# A nanobody at the surface of triosephosphate isomerase

The target is triosephosphate isomerase, a glycolytic enzyme, from an Acidobacteriota bacterium. The site combines a loop near the start of its chain with helices near the end, mixing hydrophobic and charged side chains.

Target sequence: MPGRYAIANWKMNLPPEGIDAYLQRLRAPDGARVVIAPPFPYVKELVRRATVAGQNCADRPSGPLTGEVSASMLRDCGATFVIIGHSERRSSFCEDDAMIARKLAVAIDSGLTPILCVGEAQNVRDSGGAATFVANQIKLSAVPPLDRAAEVVIAYEPVWAIGTGRNATGAMVAEMVTEIREALTRFWPARHAKNTPILYGGSVTPDNLADLCENGDVDGYLVGGASLDPLKFSMICEGVANLGQS

Starting nanobody: EVQLLESGGGEVQPGGSLRLSCAASGFTLDDYFLSWYRQAPGKQREWVSTILLEGFTSYAESVKGRFTISRDNAKNTLYLQMSSLRAEDTAVYYCATRRARPVGGTGDSRRYWGQGTLVTVKP

Computed backbone of the complex, before any changes:
């Protein structure tokens, strides 16, 4: 069984009442692997208190890249995960599949578990090309270091559902989970085919959680805005622990 | 030992109201996720509502606006106030708990179930 994840992607935000209050109020059962992705300046502070992901890393191990943070710097700070290829970076920072593949490779080589984001825009979905588009993203991410990676996490982010209040239905998400699993079987090393966690990374709130849990066939969630509220995120963590249970 | 006992089920007319109770023993409610589930004849058990520590609640779409989950920590009891009942609400209702620990905590996080209480909404 793939691991079950609740990942709080804080993006460029902090919890309104502060990190200390957030962590004191956050609750999770043992069946949920909780990961928090704070902005870079807060990684080192947070690793003493939680499992931490970087929100990004550079596509090279080092070099003259003023402002960038390498995967090894994140690991040295104590992060164990890194988000790669988030839709906001693909759109706002022009990350393409080749850059994302390089980021994936350096993250694995630095001993981090990547959280690789994939997903289609509305026009691709409307044309019926969602499965082919996402499968191609997975194909283009098939880098040699995957042979050495203990785990990689996939987050399915239908771009049209991120931060919009629009929600993919559980049934739609389950269809894409099947397609992603088939693409992993075709293009990635065999040991990743059945064991890679596939998360839903569109809008997740306590209100839509039941449909996603019951019908989505996901291994957890990459959560944006709702993750800044410790009580909302606690409900999502409880929902993760219930996945696959009747 | 964790034990849960539901009560308050019975027969009711369409549009009517019932209040279900779930008495807990062997633990205090304030450290738990507290939920109601239901199972109609021939169907799978489905989630109804969850309440978290400071009264934060969530509901299945089919019951929003009609059902209210609450708890009374002094009585160690979880409640489900049901109103505007419909024939499709006929089911055995179960309470369930799971320990709500701070992140990084250890210990038993298994879900525990009550025995159920039958709610019948007459045609």

Every structure and outcome here is predicted by a model, and none is measured. Residues are numbered sequentially along each chain, without an antibody numbering scheme. Each design is built from, and compared with, the best one so far, called the current lead.

## CDR2 and the base of CDR3

What does L52I do to the starting nanobody? It ranks about the same and is not kept. Leucine and isoleucine at this CDR2 position both rest against the target's Leu231 and Met235, suggesting that either hydrophobic shape serves.

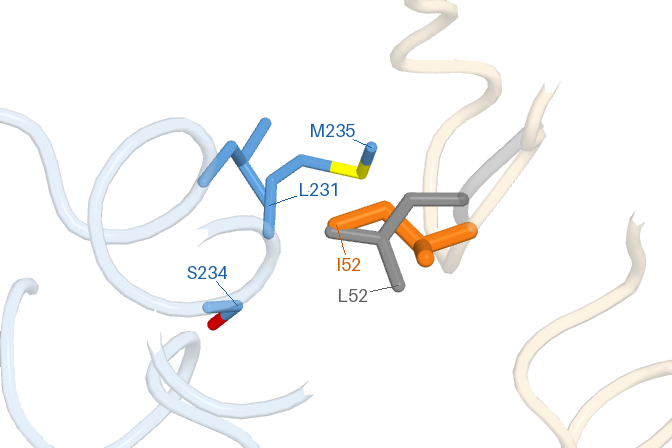
L52I beside target Leu231, Ser234 and Met235, with the old side chain gray, the new one orange and target residues blue. Only one of the repeated predictions is pictured each time, with dashes for its possible hydrogen bonds; the text follows the consensus of the predictions, so the two can differ.

How does E54W/S58F/R111H fare? It ranks far lower, and the model cannot place it reliably. The substitutions remove binder Glu54's salt bridge to target Arg25, replace the arginine that hydrogen-bonds to target Asn242, and put a bulky ring near target Asp207. Any of these could be responsible.

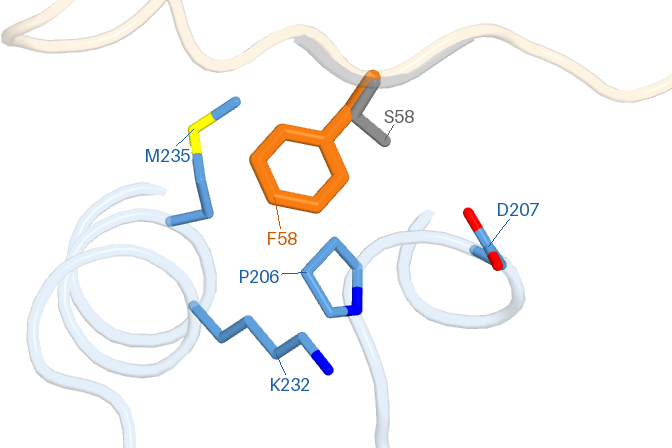
S58F, laid onto the earlier design's pose, near target Pro206, Asp207, Lys232 and Met235.

What about R111K alone? It outperforms the starting design in silico and becomes the current lead. Lysine, near the end of CDR3, keeps arginine's hydrogen bond to target Asn242 and adds a salt bridge to target Glu238. Its shorter side chain may position the positive charge better.

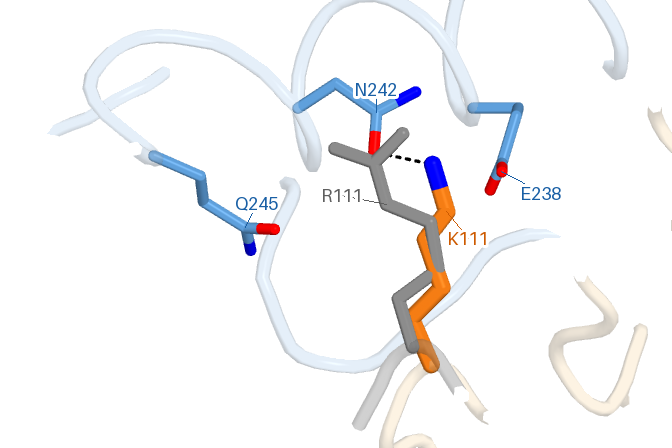
R111K with target Glu238, Asn242 and Gln245.

## Around the target's loop

What follows from L53I/V103F/S109G? The design scores above the current lead, and all three substitutions carry forward. In CDR3, Val103 touched target Leu26, whereas Phe103 nestles among Leu23, Leu26, Val34 and Ala50 and forms a backbone hydrogen bond with Leu26. In CDR2, Ile53 gains contact with target Arg27.

Meanwhile, Gly109 gives up most of serine's contact with the target loop, and binder Arg101 loses its backbone hydrogen bond to target Ala28. Filling a hydrophobic pocket is a plausible source of the gain, but the ring's contribution is not isolated.

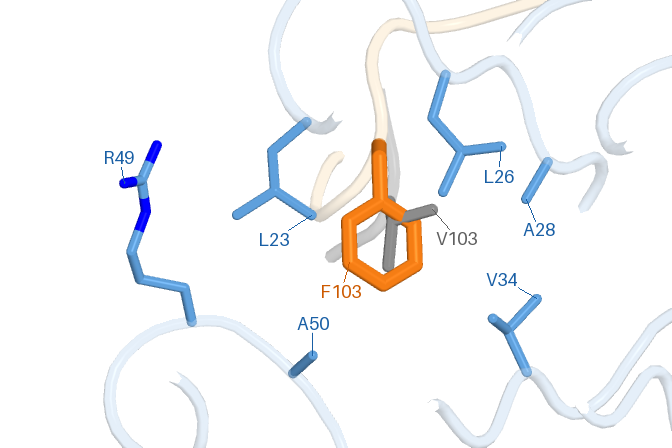
V103F among target Leu23, Leu26, Val34 and Ala50.

Where does F33Y/Y59N/D108R land? Far below the current lead, with no dependable docking. Phe33 in CDR1 lay against target Arg27, Pro29, Ser234 and Glu238, where an added hydroxyl might not fit. Binder Tyr59 and Asp108 only grazed the target, though their replacements may also matter.

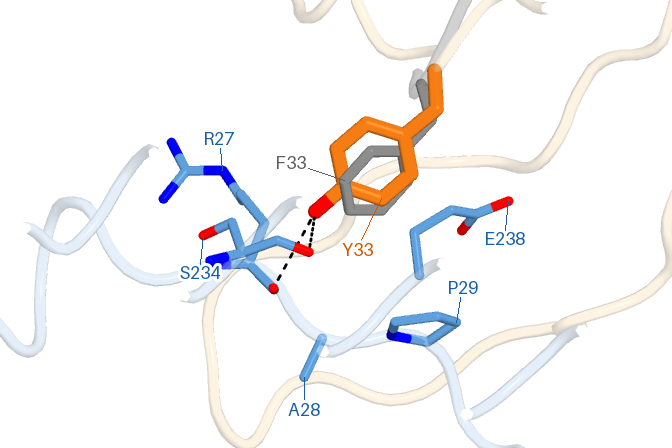
F33Y beside target Arg27, Pro29, Ser234 and Glu238.

How does CDR2 respond to I53R/E54L/S58L? The design ranks far lower, and its placement is uncertain. Arginine brings positive charge to a position that touched target Arg27. The leucines can make neither Glu54's salt bridge to target Arg25 nor Ser58's hydrogen bond to target Asp207, so a poorer polar match is a reasonable guess.

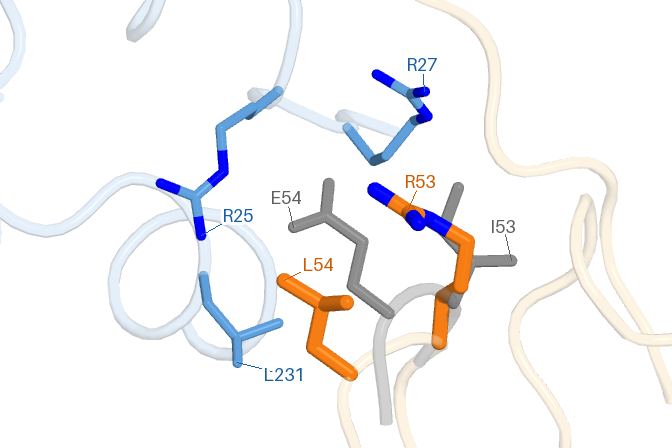
E54L and I53R near target Arg25, Arg27 and Leu231.

And F33R by itself? It scores far below the current lead, without a convincing complex. Arginine could in principle pair with target Glu238, but it would also sit near target Arg27. This spot appears to prefer phenylalanine's flat, uncharged surface.

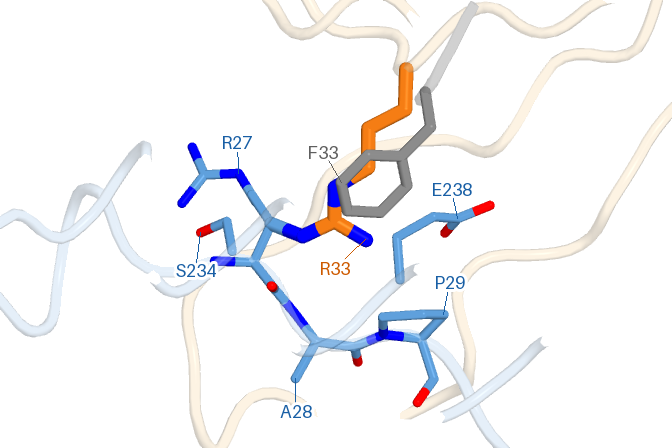
F33R with target Arg27, Pro29, Ser234 and Glu238.

## The helical face and the loop's edge

What happens with F56M in CDR2? It underperforms in silico. Methionine touches the same target residues as phenylalanine, namely Leu231, Lys232 and Met235, but a flexible chain may cover them less snugly than a ring. Contacts also shift elsewhere: binder Ser58 loses its hydrogen bond to target Asp207, while binder Arg101 gains a salt bridge to target Asp30.

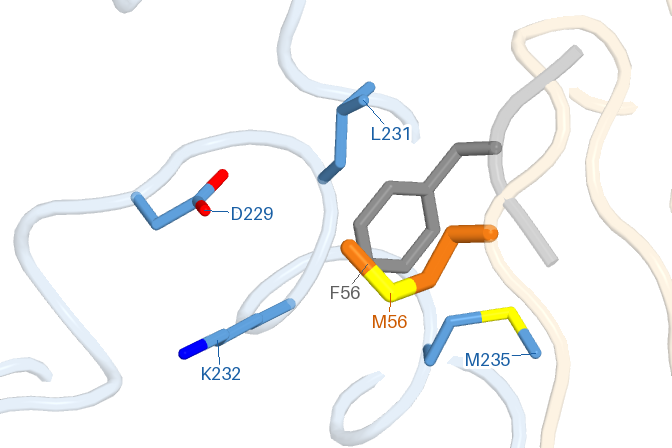
F56M against target Leu231, Lys232 and Met235.

How does R98T in CDR3 compare? It ranks far lower. Threonine still touches target Pro29, but arginine's salt bridge to target Glu238 and hydrogen bond to Asn242 are gone. A short, neutral side chain seems unable to span the loop and the helix.

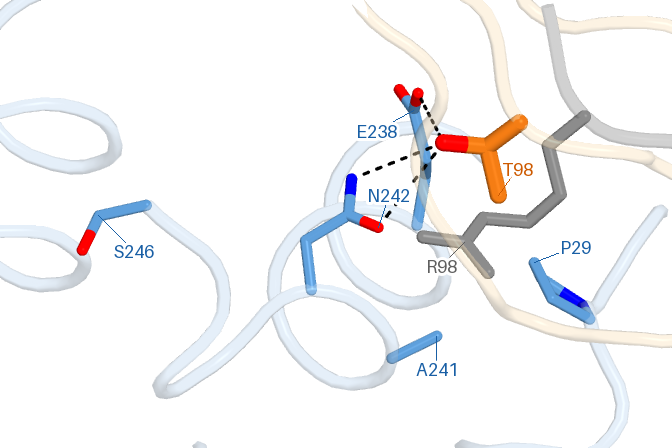
R98T near target Pro29, Glu238 and Asn242.

What does G109S, a return to the original residue, bring? It ranks higher and becomes the current lead. Glycine only brushed target Asp30, whereas serine hydrogen-bonds to it and leans on Pro29. Binder Arg101 also recovers its backbone hydrogen bond to target Ala28. The earlier gain from L53I/V103F/S109G therefore probably came despite the glycine.

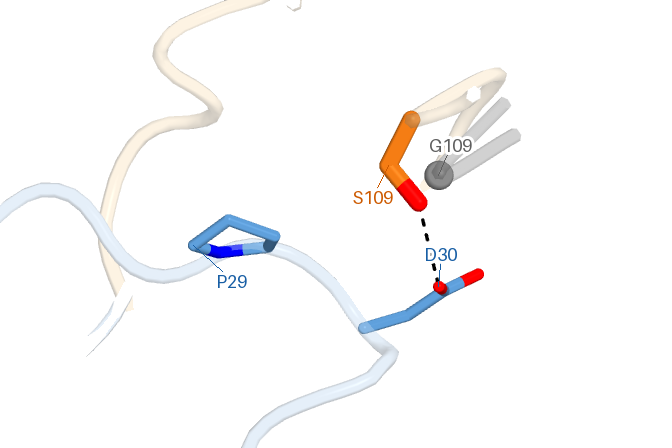
G109S beside target Pro29 and Asp30.

Where does F56L place? It scores below the current lead. Leucine keeps the contacts with target Leu231, Lys232 and Met235, but binder Phe33 slips away from target Pro29 and Met235, and framework Glu46 approaches the like-charged target Glu214. As with methionine, losing the ring may subtly change how the nanobody sits.

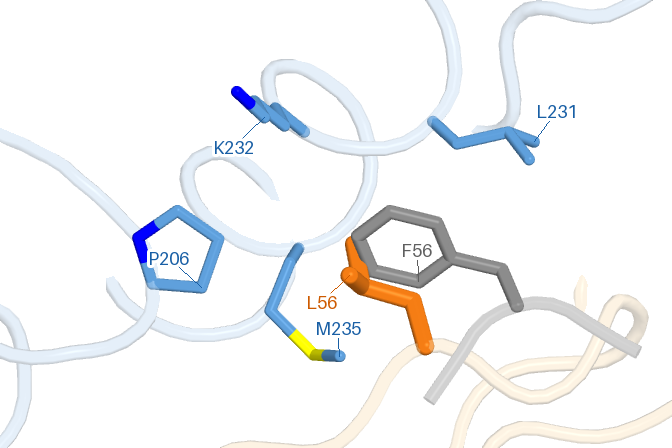
F56L with target Pro206, Leu231, Lys232 and Met235.

## Across the three CDRs

What comes of L52V/F56E/P102F? It underperforms by a wide margin in silico, with no trustworthy pose. Binder Leu52 and Pro102 made only glancing contacts, while Phe56 covered a largely hydrophobic patch. Placing a carboxylate there could be costly even with target Lys232 nearby, although the three effects cannot be separated.

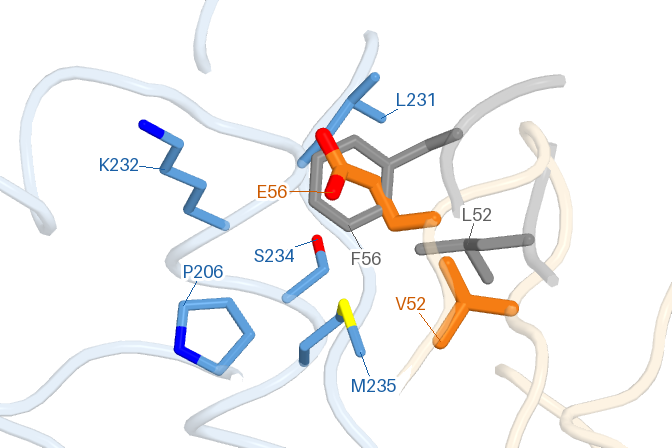
F56E and L52V near target Leu231, Lys232, Ser234 and Met235.

How about F33Q/F56V/R101W? It ranks far lower, and the model finds no clear arrangement. Both substituted phenylalanines had touched target Met235, and tryptophan cannot reproduce binder Arg101's salt bridge to target Asp30. Losses on both the helix and the loop may add up.

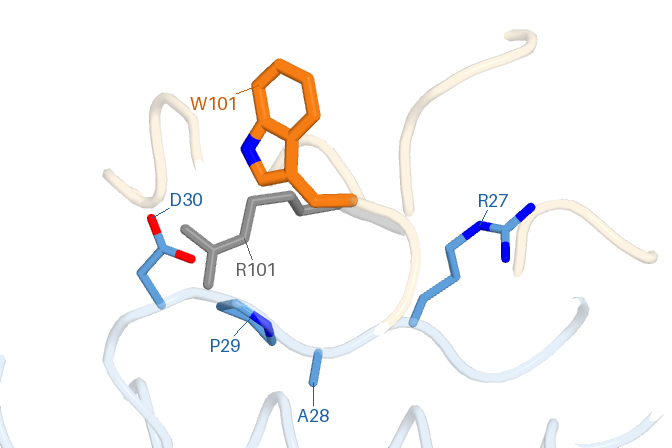
R101W along target Arg27, Ala28, Pro29 and Asp30.

What is the effect of R98L? The design scores far below the current lead and has no reliable placement. Leucine can mimic part of arginine's hydrocarbon stem, but not the charged tip that meets target Glu238, Asn242 and Gln245. Hydrophobic contact alone appears insufficient.

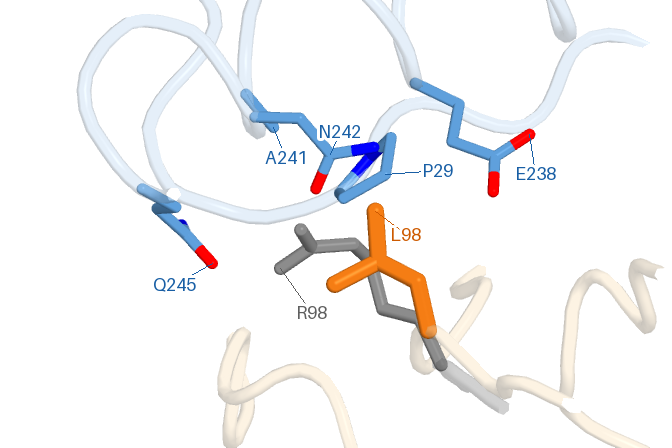
R98L beside target Pro29, Glu238, Asn242 and Gln245.

How does F33K/F103W/S109K turn out? It ranks far lower and docks differently. Lys33 pairs with target Glu214, away from phenylalanine's old partners. Trp103 lies outside the hydrophobic pocket, skimming target Glu238, and Lys109 leaves the loop for the end of the target chain. With the whole binder displaced, the result says little about any single substitution.

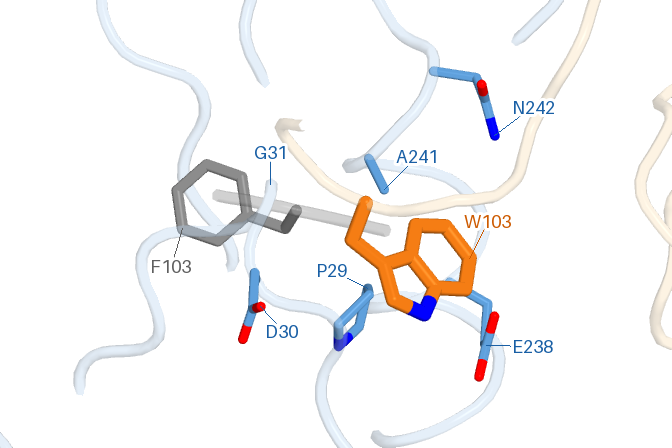
F103W, with the old binder laid onto the new pose, near target Pro29, Asp30, Glu238 and Asn242.

And what of R98Y? It underperforms heavily in silico, leaving the pose unresolved. Tyrosine offers length and a hydrogen-bonding group, but cannot form arginine's salt bridge to target Glu238. Like threonine and leucine, it lacks positive charge, a likely common cause.

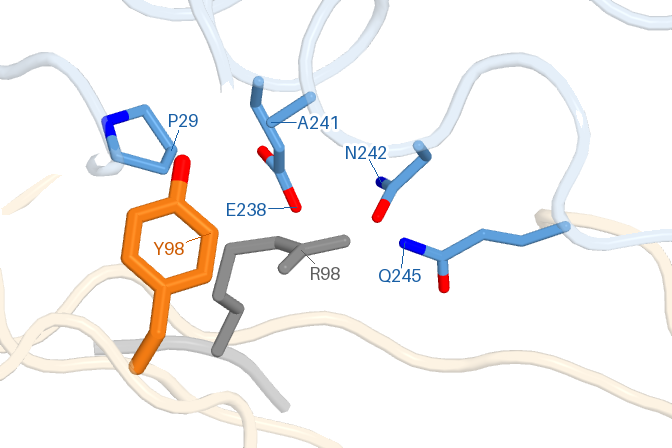
R98Y near target Pro29, Glu238, Asn242 and Gln245.

## The whole interface

The best design overall carries L53I/V103F/R111K, with Ser109 restored. It ranks far higher than the starting nanobody, and its interface is predicted with confidence.

Final nanobody: EVQLLESGGGEVQPGGSLRLSCAASGFTLDDYFLSWYRQAPGKQREWVSTILIEGFTSYAESVKGRFTISRDNAKNTLYLQMSSLRAEDTAVYYCATRRARPFGGTGDSRKYWGQGTLVTVKP

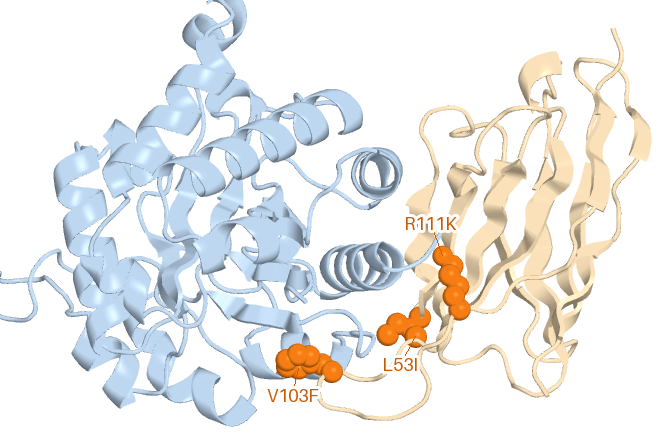
The final complex, with the target pale blue, the binder pale orange and side chains that differ from the start as orange spheres.

The predictions favor phenylalanine at binder position 33, between the target's loop and helix, and at 56, over target Leu231 and Met235. They favor arginine at 98 and lysine at 111, both pairing with target Glu238 and hydrogen-bonding to Asn242. At 109, serine is preferred to glycine beside target Asp30.

Binder Phe103, in the pocket around target Leu26, and Ile53, against target Arg27, are favored together, though their separate contributions are unknown. Position 52 accepts leucine or isoleucine. Binder Glu54, Ser58 and Arg101 supply polar contacts that look worth keeping, but they were changed only in combinations.

The predictions argue most clearly against neutral replacements at 98, arginine at 33, and trading the ring at 56 for a smaller hydrophobic chain, even one that touches the same target residues.